Q: How can a binder hold a surface where oily side chains lie among charged ones, when covering the first is favorable but stripping water from the second is costly? The target here is a TRASH domain-containing protein from Actinomycetes, and the binder is a nanobody.

Target sequence: MLLIEIAHPEDTLDDNDHQVLSNSIVDLFLAPDGHAEETDQRARTTTHIAFRELRNWRTGHGTPPKDAAPPMILTVTVPEAWRAEAGRTFIGLLRTAVQRLDTARDWKRERGTLWVRVDGVPDGDIGLDGRPATSEDVLDFLTEDFRAAQASGTTTPAPEGKLIDPVCGMTVADRGNAVTIVHNGVRLGFCAHGCRNSYAQRHGIPVPGDDPRSATTPRSSRSSTNTPS

Starting nanobody: QVQLVESGGGVVQPGRSLRLSCAASGFTSRYYVDGWYRQAPGKQRELVASIESGSGDTNYADSVKGRFTISRDNSKNTMYLQMNSLKPEDTAVYYCARKQIHPGIGGEGPRYWGQGTQVTVSS

A: It has to match both shape and chemistry, mostly through its loops CDR1, CDR2 and CDR3. All structures and binding effects here are computed, not measured, and may be mistaken. Residues are numbered sequentially along each chain, without an antibody scheme.

Q: What does changing the binder's Glu52 to Leu, in CDR2, do?

A: It brings a large predicted loss. Glu52 rests against the target's Thr89 and hydrogen-bonds to it. Leucine's side chain cannot make that bond, though the variant has no reliable modelled placement to show what happens. The starting design remains the baseline.

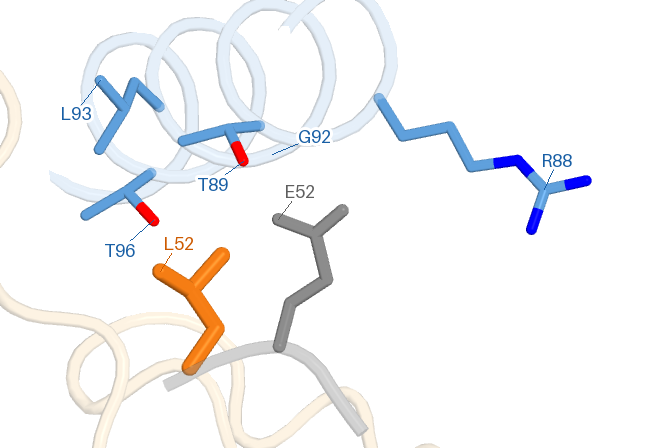
Glu52 to Leu near target Thr89 and Leu93, with the old side chain gray, the new one orange and target residues blue. The close-ups each come from a single predicted structure, whose polar contacts are dashed; the description keeps to bonds found in a majority of the models.

Q: And Pro103 to Glu, in the binder's CDR3?

A: Predicted binding is much weaker. Proline nestles among the target's Phe29, Phe90 and Leu93, a nonpolar patch that probably suits its rigid ring better than a charged group. Where this variant would sit is uncertain, and Pro103 stays.

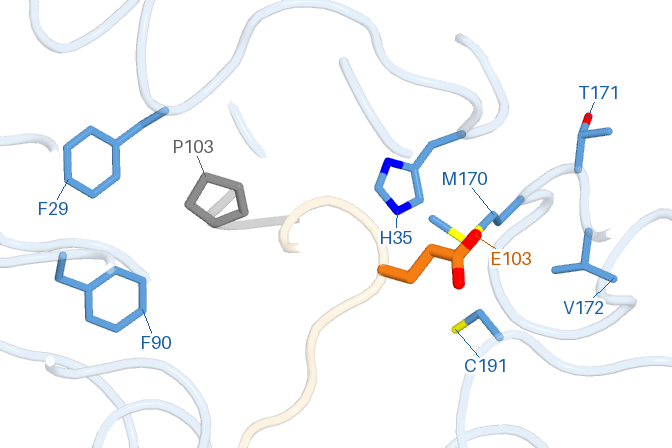
Pro103 to Glu, overlaid on the earlier design's pose, near target Phe29, His35 and Phe90.

Q: What about the binder's Glu52 to Thr?

A: It underperforms badly in silico and is dropped. Threonine can form hydrogen bonds, but it is shorter and uncharged, so it may be a poor stand-in opposite target Thr89. No dependable bound arrangement emerges to confirm this.

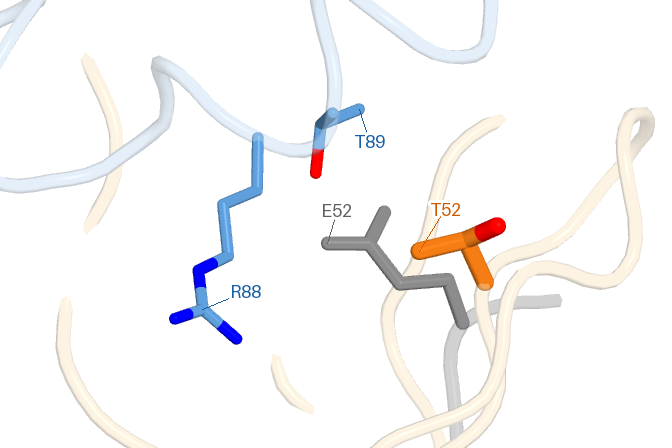
Glu52 to Thr beside target Arg88 and Thr89.

Q: How does Glu108 to Phe, in CDR3, fare?

A: Predicted affinity increases, and this variant becomes the baseline. The old glutamate lies against the target's Glu85, putting negative charges together. Phenylalanine still touches Glu85 and also meets target Trp82, Ala86 and Phe90, so it plausibly trades repulsion for aromatic packing. Elsewhere, binder Arg45 no longer sits near the like-charged target Arg213.

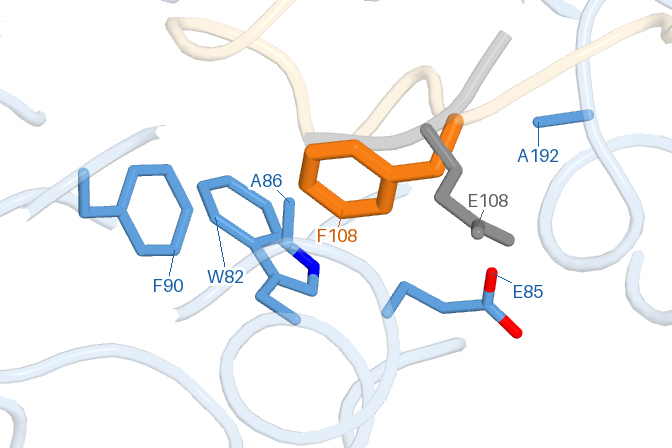
Glu108 to Phe among target Trp82, Glu85, Ala86 and Phe90.

Q: What follows from Asn59 to Pro, in CDR2?

A: Predicted binding is essentially unchanged, so Asn59 stays. In this baseline asparagine only grazes the target's Arg88, as does proline, which suggests the position contributes little.

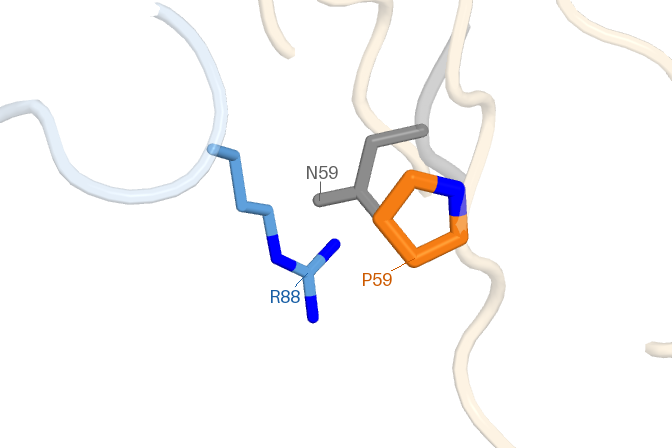
Asn59 to Pro beside target Arg88.

Q: And Arg30 to Tyr, in CDR1?

A: The variant is about level with the baseline in silico and is not adopted. Arginine makes a salt bridge and a backbone hydrogen bond with target Asp27 and touches Ala31 and Asp33. Tyrosine instead lies against target Ala31 and Pro32, where ring packing may offset the lost polar contacts.

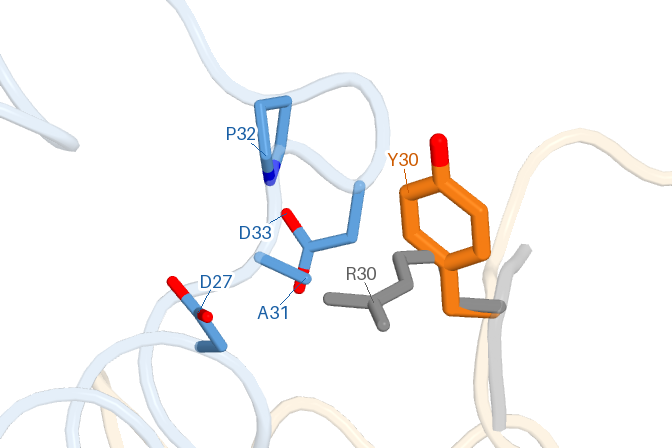
Arg30 to Tyr near target Asp27, Ala31, Pro32 and Asp33.

Q: What does Arg111 to Ile do in CDR3?

A: It is expected to help, and it joins Phe108 in the baseline. Arginine has no consistent target partner, and isoleucine only brushes the target's Pro228, so the contacts do not explain the gain.

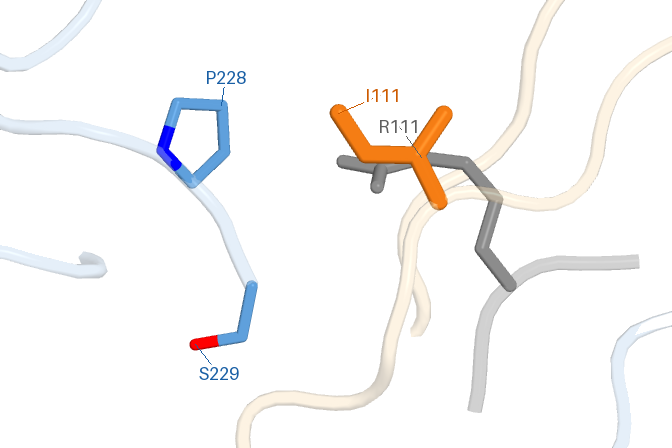
Arg111 to Ile near target Pro228 and Ser229.

Q: How about the binder's Glu52 to Ser?

A: Predicted affinity decreases sharply, so glutamate stays. Serine hardly reaches target Thr89 and loses the hydrogen bond, apparently being too short. Binder Ser55 gains a backbone hydrogen bond to target Arg95, while binder Arg30 loses its own to target Asp33.

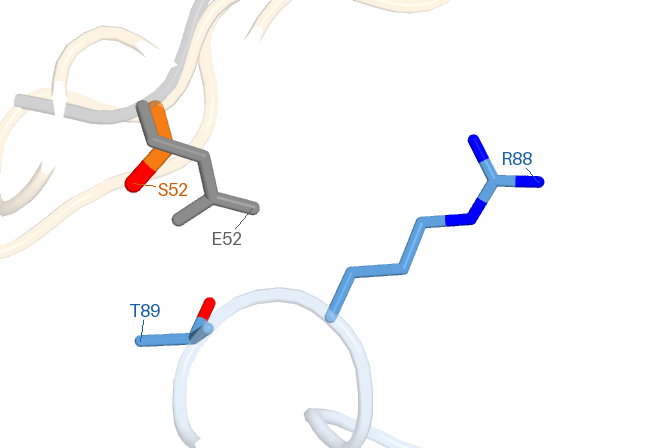
Glu52 to Ser beside target Arg88 and Thr89.

Q: What happens with Gly107 to Gln, in CDR3?

A: It outperforms the baseline in silico and is carried forward. Glycine makes no lasting contact, whereas glutamine reaches target Leu139, Cys191, Ala192, Gly194 and Cys195, hydrogen-bonding to the backbone of the last two. A neutral amide probably suits this spot by filling space while satisfying backbone polar groups. Binder Val2 also gains contacts with target Arg175 and Gly176, and binder His102 with target Cys191, though binder Pro103 leaves target Leu93.

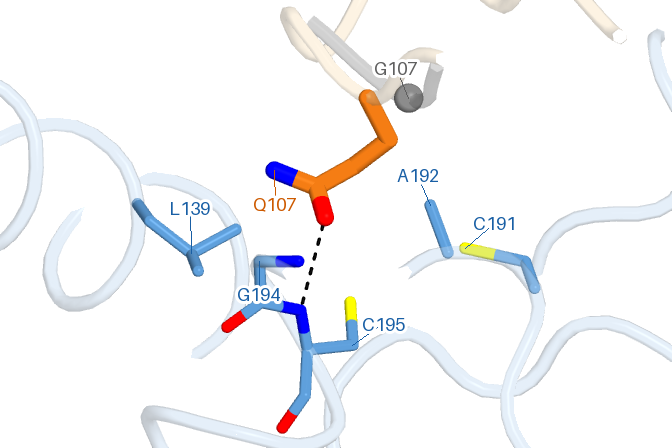
Gly107 to Gln among target Leu139, Cys191, Ala192, Gly194 and Cys195.

Q: And the binder's Glu52 to His?

A: That is a large predicted loss, and the baseline stands. Histidine keeps both the hydrogen bond and the packing with target Thr89, so these alone cannot explain the preference for glutamate. Farther off, binder Val2 loses target Arg175 and Gly176, and binder Pro110 loses target His193. Leucine, threonine, serine and histidine all remove a negative charge, which may matter facing the target helix that carries Arg88, although Glu52 shows no salt bridge.

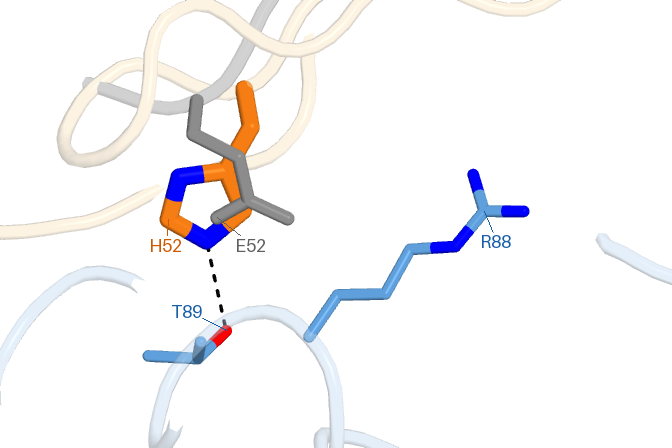
Glu52 to His beside target Arg88 and Thr89.

Q: What about the binder's Pro103 to Gly?

A: It is expected to hurt considerably and is set aside. Proline's close fit against target Phe29 and Phe90 dwindles to glancing contact. The nanobody shifts, and its Val2 and Arg30 lose their hydrogen bonds to target Arg175 and Asp27. Together with the glutamate result, this suggests that proline supplies both nonpolar surface and loop stiffness.

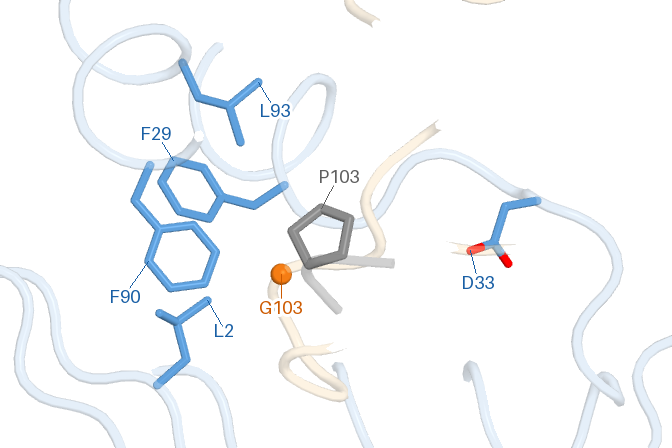
Pro103 to Gly near target Leu2, Phe29 and Phe90.

Q: How does Asp57 to Gln, in CDR2, compare?

A: Predicted binding is weaker, so Asp57 remains. Aspartate forms a salt bridge with the target's Arg95, while neutral glutamine merely skims target Arg88 and Gly92. The missing charge pair is the likely cost.

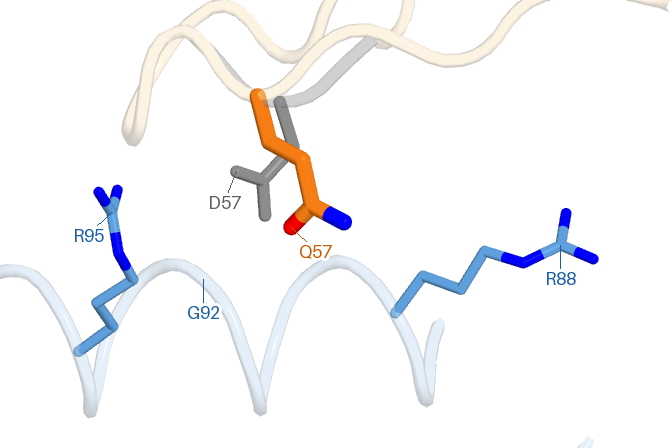
Asp57 to Gln near target Arg88, Gly92 and Arg95.

Q: And Gly106 to Ser, in CDR3?

A: It underperforms by a wide margin in silico, and glycine is kept. Serine turns a faint touch on target Trp82 into fuller contact, and binder Pro103 regains target Leu93, so the contacts do not account for the loss. The loop may need a backbone shape that glycine adopts more easily.

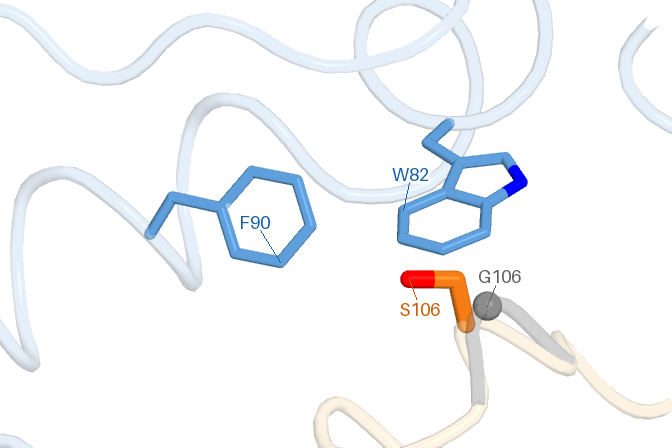
Gly106 to Ser beside target Trp82 and Phe90.

Q: What does returning the binder's Phe108 to Glu do?

A: Predicted affinity decreases steeply, so the reversal is discarded. Contact with target Trp82, Ala86 and Phe90 disappears, and a negative charge again lies beside target Glu85, albeit with a backbone hydrogen bond to it. The nanobody also shifts, rearranging contacts at its N-terminus and CDR1.

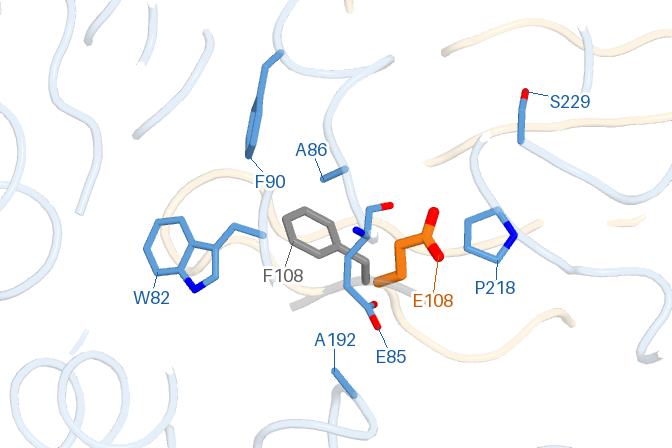
Phe108 to Glu among target Trp82, Glu85, Ala86 and Phe90.

Q: And the binder's Phe108 to Lys?

A: Predicted binding is far weaker, and Phe108 stays. Lysine forms a salt bridge with target Glu85 and hydrogen-bonds to its backbone, but gives up target Trp82, Ala86 and Phe90. Binder Lys99 meanwhile loses its own bond to that backbone. Since either charge fares poorly, phenylalanine's value probably lies in nonpolar packing, beyond simply removing repulsion.

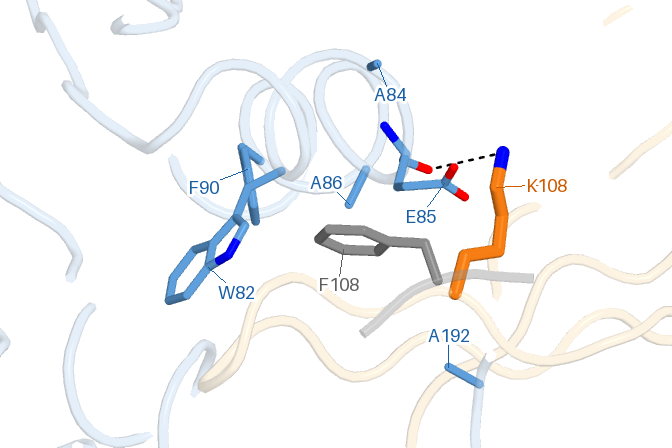
Phe108 to Lys among target Trp82, Glu85, Ala86 and Phe90.

Q: What comes of Lys99 to Gly, in CDR3?

A: The predicted loss is large, so lysine is retained. It pairs with the charge of target Glu85 and hydrogen-bonds to its backbone, whereas glycine just grazes target Pro218. Binder Tyr31 also loses target Leu93, and binder Phe108 loses target Phe90, suggesting that lysine helps seat these aromatic rings.

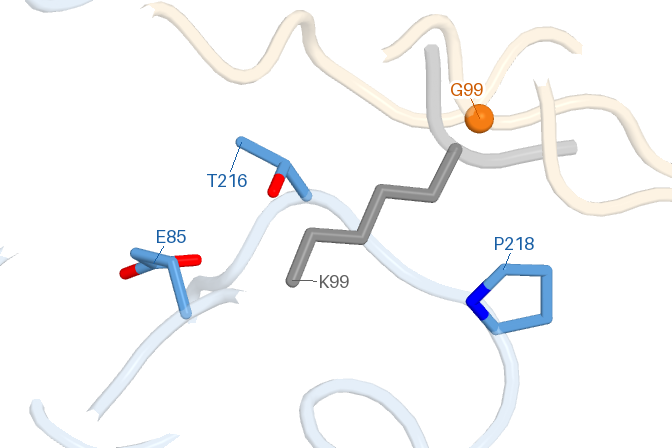
Lys99 to Gly near target Glu85, Thr216 and Pro218.

Q: How about Tyr112 to Asp, in CDR3?

A: Predicted affinity holds about steady, and Tyr112 stays. Tyrosine hydrogen-bonds to target Asn177 and to the backbone of Ala178, against which it rests. Aspartate instead forms a salt bridge with target Arg175, while binder Val2 loses target Arg175 and Gly176, and binder His102 loses target Cys191. The exchanges may roughly cancel.

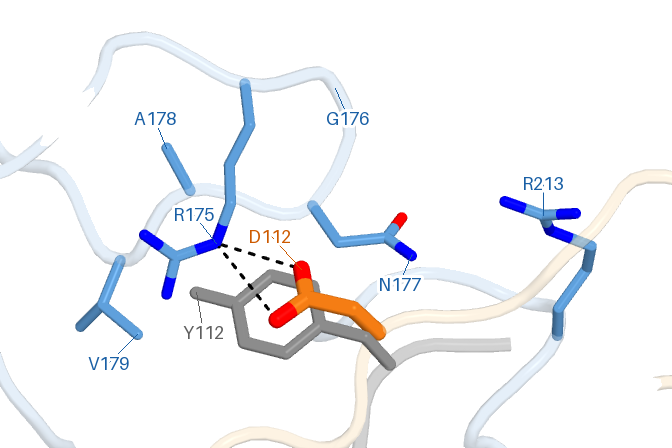
Tyr112 to Asp near target Arg175, Asn177 and Ala178.

Q: Which design comes out best overall?

A: The one combining Glu108 to Phe, Arg111 to Ile and Gly107 to Gln, all in CDR3. It far outperforms the starting nanobody in silico, and its interface is modelled with confidence.

Final nanobody: QVQLVESGGGVVQPGRSLRLSCAASGFTSRYYVDGWYRQAPGKQRELVASIESGSGDTNYADSVKGRFTISRDNSKNTMYLQMNSLKPEDTAVYYCARKQIHPGIGQFGPIYWGQGTQVTVSS

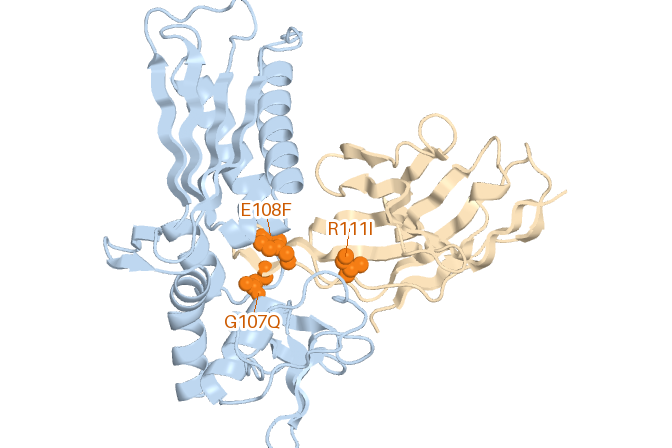
The whole final complex, with the target pale blue, the binder pale orange and the side chains that differ from the start as orange spheres.

Q: So what does this target want from a binder?

A: The predictions favor a CDR3 that covers the target's aromatic residues with nonpolar rings: Pro103 against target Phe29 and Phe90, and Phe108 against target Trp82 and Phe90. Between them they favor glycine at 106 and a long, neutral hydrogen-bonding side chain at 107, where glutamine reaches the target backbone at Gly194 and Cys195. Isoleucine is preferred to arginine at binder position 111, for unclear reasons.

Around that core, they favor binder Lys99 opposite target Glu85, binder Asp57 opposite target Arg95, and binder Glu52 at target Thr89, where every alternative tried is a large predicted loss. Binder positions 30, 59 and 112 each tolerate the one substitution examined. The changes expected to hurt, and so to avoid, are putting charge at 103 or 108, swapping Pro103 for glycine, enlarging Gly106, and removing the charges at 52, 57 or 99.